# Side-chain replacements in a minibinder against lumazine synthase

The starting design is a 63-residue helical minibinder that lays its second and third helices, and the loop between them, against bacterial 6,7-dimethyl-8-ribityllumazine synthase.

Target sequence: MFAIVCSNFYPQISKNLLKGCIKVFEENNIEQKSWKVIEVPGAFEIPLACQKLAKTKKYKVIIALGCVIKGQTGHYEMVCKACVEGIMKIMLNFEIPIIFEVLMVNDILHAEERAQTRDWSKNKGYIGGKMALEIHNL

Starting design: RKKRSKEYVYFYLAKKFKPGSPLFKAVLVMLDNLEDFDDSDELFDVLWEALIKLEEEEEEEEE

Residues numbered 70 or higher here belong to the target, and lower ones to the binder. Helix 2 rests L23, V27, M30 and L34 on a hydrophobic surface that includes target V84, M88, M91 and F100. D36 and the loop that follows reach target K70, N106, H110, R114 and K124, while helix 3 runs along the target helix bearing C80 to K89.

All structures and changes in binding are computed predictions, unconfirmed by measurement. Each trial is compared with the parent sequence, the best design up to that point.

## Trial 1

With P22→G + L34→F + F37→L, predicted affinity is lower. G22 only grazes target P97 and I135, and L37 keeps just M104 of the V102–M104 strand while losing R114. F34 touches the same residues as leucine did. Lost packing is a plausible cause, and the parent stays.

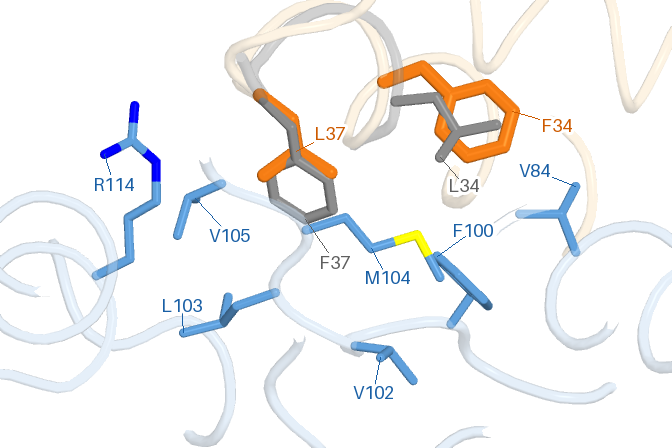
F37→L and L34→F near target V84, F100, M104 and R114, with old side chains gray, new ones orange and target residues blue. These views use one predicted model apiece and draw its polar contacts as dashes; the description keeps to bonds found in a majority of the models.

## Trial 2

The V29→H variant is expected to be a stronger binder. Valine touches only target M131; histidine keeps that contact and also packs against and hydrogen-bonds to E101. A polar ring seems well suited to this boundary between a methionine and a carboxylate. H29 is carried forward.

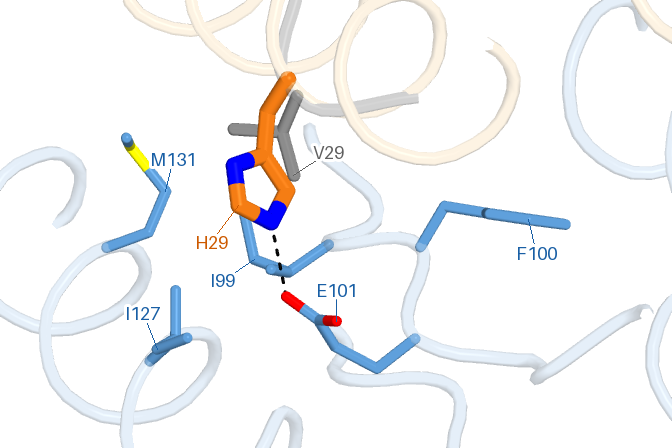
V29→H with target E101 and M131.

## Trial 3

E49→D leaves predicted affinity essentially unchanged. The glutamate in helix 3 merely brushes target K81, and the shorter aspartate has no lasting contact, so there is probably little to lose. The parent is retained.

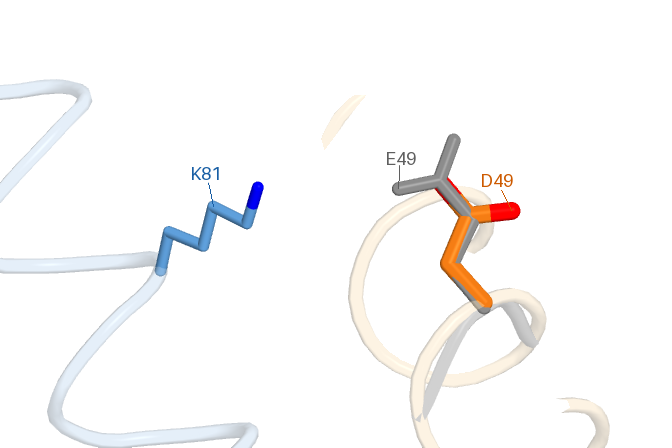
E49→D beside target K81.

## Trial 4

K25→E + D36→N + D38→E is predicted to destabilize the complex greatly. N36 gives up aspartate's salt bridges to target R114 and K124 and its backbone hydrogen bond to R114. E25 loses the salt bridge to E134, while E38 still bonds to N106 and H110 but loses a backbone bond to M104. Neutralizing position 36 may matter most, although it is not tested alone.

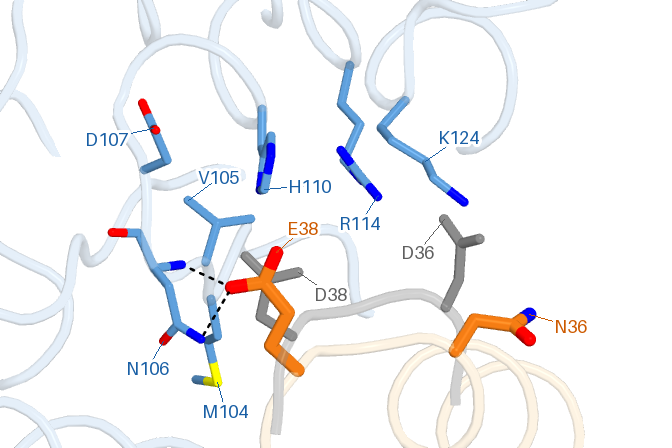
D38→E and D36→N with target N106, H110, R114 and K124.

## Trial 5

For V27→H + L43→I + E57→I, predicted affinity is much lower. Valine in helix 2 contacts both target M88 and M91, but histidine keeps only M91, perhaps because a polar ring fits poorly among methionines. I43 still touches M104, and I57 loses only a marginal contact with K89. Binder E42 also comes near the like-charged target E77.

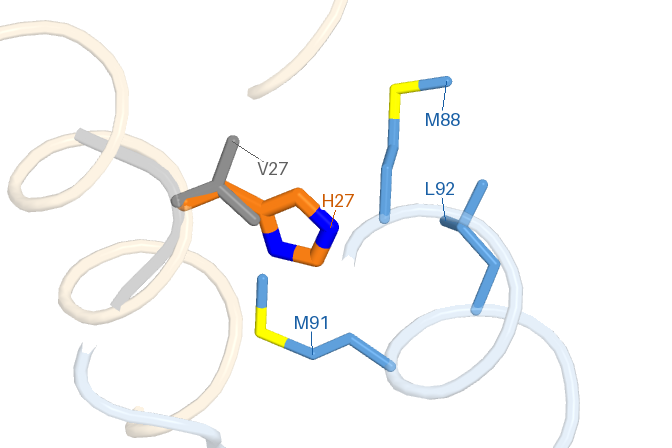
V27→H with target M88, M91 and L92.

## Trial 6

K25→R makes no appreciable difference to predicted affinity. Arginine preserves the packing on target I135 and L138 but not the salt bridge to E134, which suggests that this ion pair contributes little. The parent keeps its lysine.

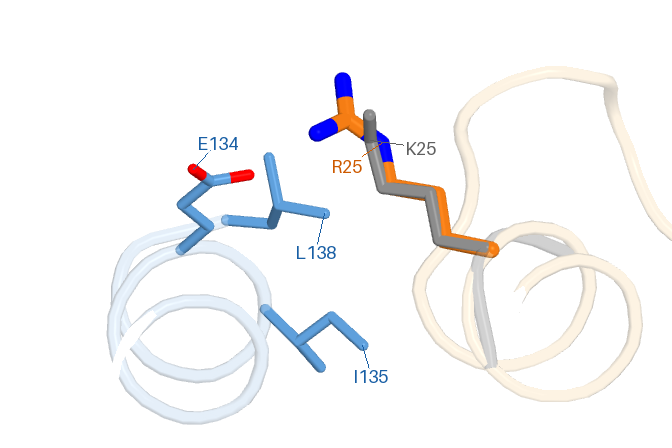
K25→R with target E134, I135 and L138.

## Trial 7

K25→L + F37→Y + E62→A is predicted to stabilize the complex. Y37 retains phenylalanine's packing on target V102, L103, M104 and R114 and adds a hydrogen bond to the V102 backbone. L25 keeps I135 but loses E134 and L138, and position 62 stays off the interface. The tyrosine hydroxyl is a likely, though unisolated, source of the gain. All three replacements enter the parent sequence.

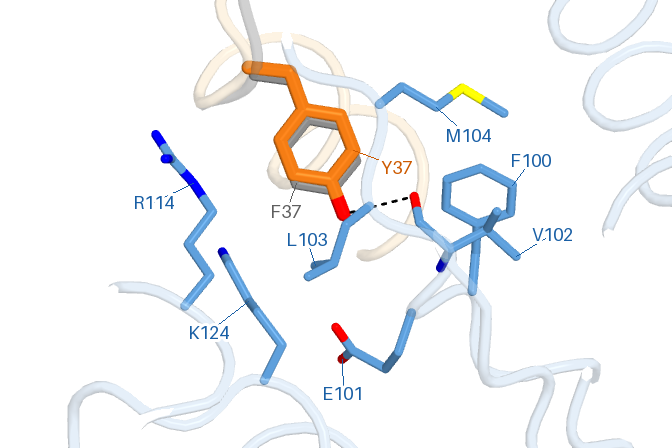
F37→Y with target V102, L103, M104 and R114.

## Trial 8

The P19→K + L34→V + D36→G variant is expected to be a much weaker binder. The shorter V34 scarcely reaches target V84 and F100, and G36 forfeits the bonds to R114 and K124. Glycine may also loosen the end of helix 2. Neither residue at loop position 19 holds a target contact.

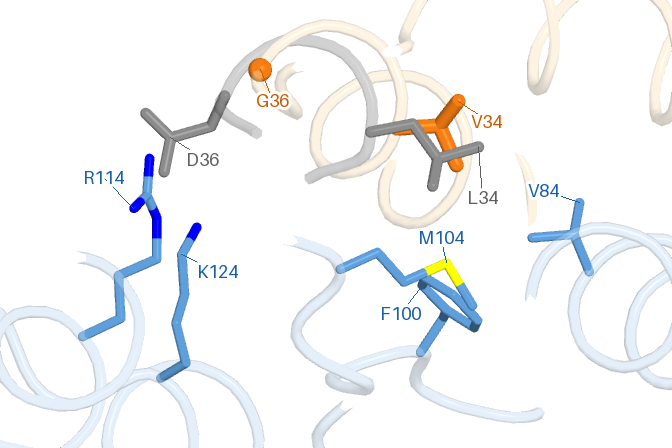
L34→V and D36→G with target V84, F100, R114 and K124.

## Trial 9

Predicted affinity is far lower after Y12→H + A26→V + L51→R. A26 touches only target P97, whereas valine also meets M91, I99 and I135. Neighboring V27, H29 and M30 each lose a contact, so the branched side chain may crowd helix 2. R51 abandons leucine's packing on M88, and H12 loses a faint contact with L92.

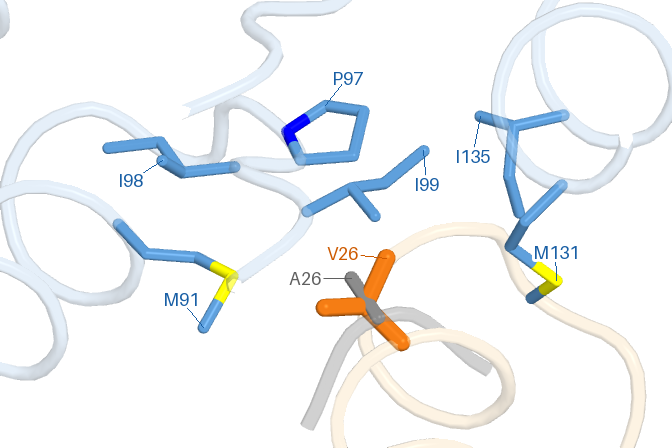
A26→V with target M91, P97, I99 and I135.

## Trial 10

V46→I + E49→K + L54→Y, all in helix 3, gives a higher predicted affinity. I46 covers target K81 and V84 as valine did, K49 has no stable partner, and Y54 keeps L92 but leaves K89. Binder M30 gains a contact with M88. Isoleucine may fill its site better, but the contacts do not clearly explain the gain. This variant becomes the parent sequence.

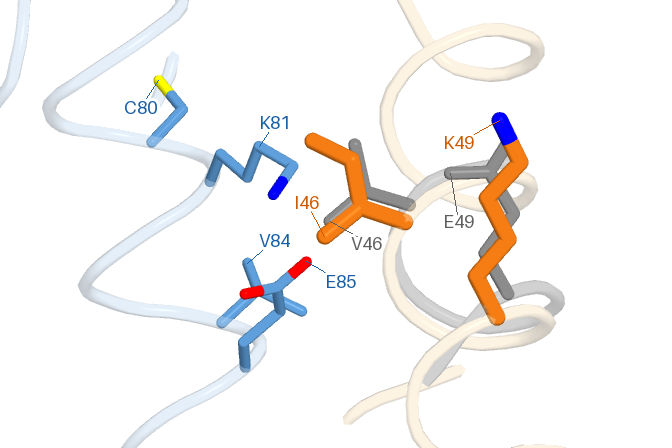
V46→I and E49→K with target K81, V84 and E85.

## Trial 11

L34→V + E35→A + I52→A is expected to weaken binding. V34 holds target F100 but loses V84, and nearby D36 loses its salt bridge to K124. Positions 35 and 52 are off the interface before and after. Binder E42 gains a salt bridge to K81, apparently too little to compensate.

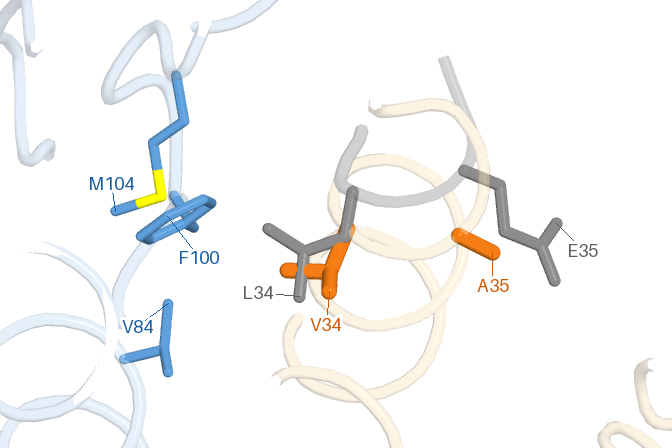
L34→V and E35→A with target V84, F100 and M104.

## Trial 12

P22→Q + A26→S + N33→F is predicted to destabilize the complex severely. N33 hydrogen-bonds to the target F100 backbone, E101 and K124. Phenylalanine packs broadly there but cannot satisfy these polar groups, a likely penalty, and Y37 also loses its bond to V102. The large loss comes despite Q22 adding a bond to the I135 backbone and S26 reaching M91.

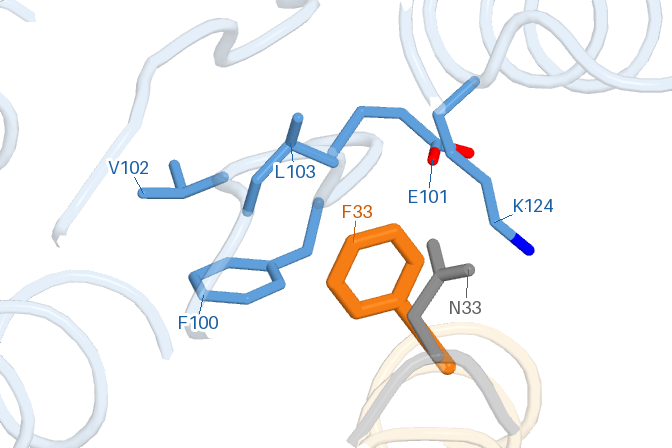
N33→F with target F100, E101, V102, L103 and K124.

## Trial 13

With H29→Y + D36→G + D38→E, the design is expected to bind far more weakly. Y29 still hydrogen-bonds to target E101 and extends to I99 and I127. G36 loses R114 and K124, however, and E38 loses aspartate's bonds to N106 and H110. These losses could account for the result, leaving tyrosine's own effect uncertain.

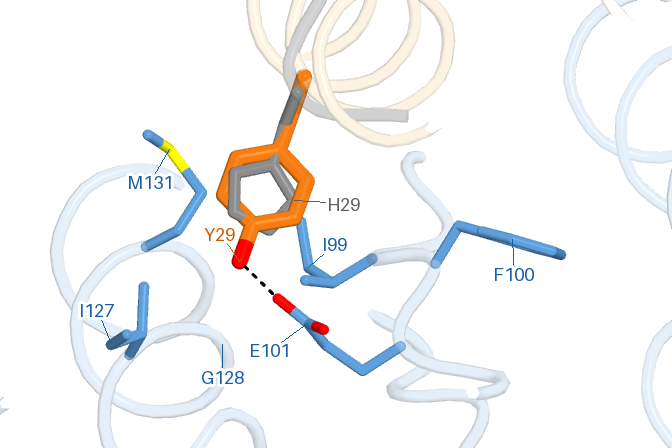
H29→Y with target I99, E101, I127 and M131.

## Trial 14

L43→K + I46→V + L47→M sharply lowers predicted affinity. K43 gains a hydrogen bond to target Y76 but brings a charge against C80 and M104, which probably suit leucine better. V46 keeps K81 and V84 and adds E85, and M47 still touches M88. In the loop, D39 loses its own bond to Y76.

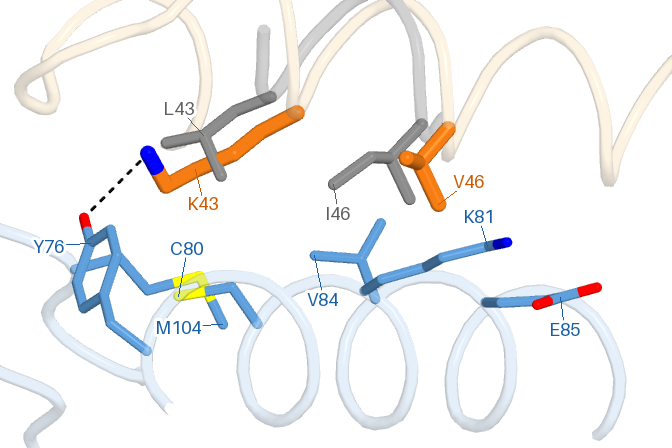
I46→V and L43→K with target Y76, C80, K81, V84 and M104.

## Trial 15

A much weaker binder is expected from P22→F + V27→L + D39→M. M39 trades a salt bridge to target K70 and hydrogen bonds to Y76 and N106 for packing along Y76, E77, C80 and K81, probably a poor exchange. F22 loses L138. L27 keeps M88 and M91, though its bulk may explain why M30 loses M88.

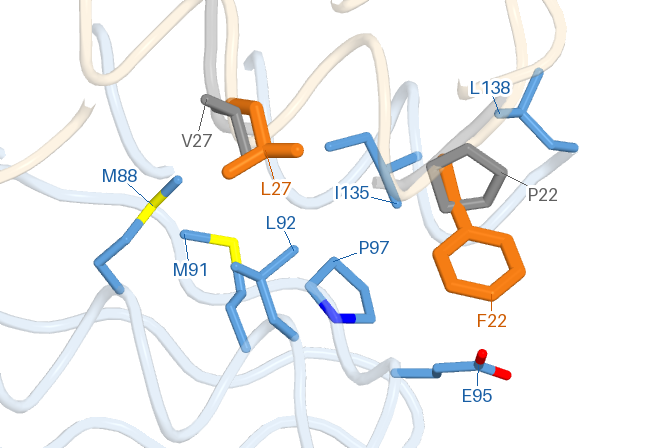
P22→F and V27→L with target M88, M91, P97 and I135.

## Trial 16

L25→M + H29→L + A50→N is predicted to destabilize the complex markedly. L29 touches only target M131 and loses the E101 hydrogen bond, consistent with trial 2. M25 adds M131 and E134 to its I135 contact. N50 keeps alanine's neighbors, E85 and M88, but sets a polar amide against the methionine, which may add to the cost.

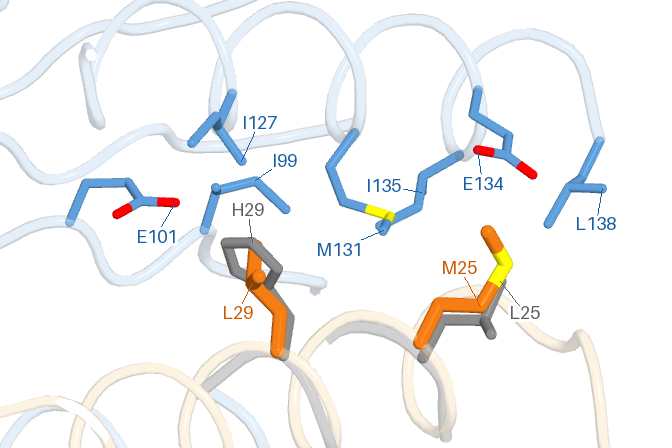
H29→L and L25→M with target E101, M131, E134 and I135.

## Final design

The best design is that of trial 10, carrying K25→L + V29→H + F37→Y + V46→I + E49→K + L54→Y + E62→A. Its interface is modelled with confidence, and its predicted affinity is far higher than that of the starting design.

Final sequence: RKKRSKEYVYFYLAKKFKPGSPLFLAVLHMLDNLEDYDDSDELFDILWKALIKYEEEEEEEAE

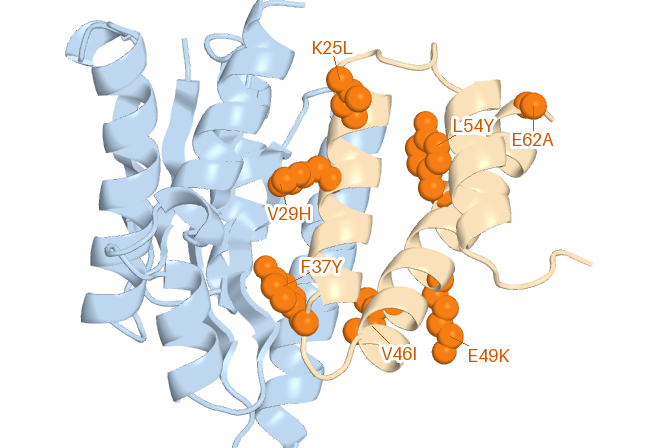
The final complex, with the target pale blue, the binder pale orange and side chains that differ from the start shown as orange spheres.

## What the predictions favor

Against the target's hydrophobic surface, the predictions favor closely fitting nonpolar binder residues: P22 and a small A26 at target P97, V27 and M30 at M88, L34 at V84 and F100, and L43 and I46 near C80 and V84.

Along the target strand from F100 to M104, they favor hydrogen bonding: H29 to E101, N33 to the F100 backbone, E101 and K124, and the aromatic Y37 to the V102 backbone. Aspartates at binder positions 36, 38 and 39 suit target R114 and K124, N106 and H110, and K70, respectively. Positions 25 and 49 appear more tolerant.

The changes to avoid are removing those carboxylates, shortening L34, putting purely hydrophobic residues at 29 or 33, and placing polar or charged groups at 27, 43, 50 or 51. Of the favorable replacements, only V29→H is tested alone, and the warnings are inferred from combined replacements.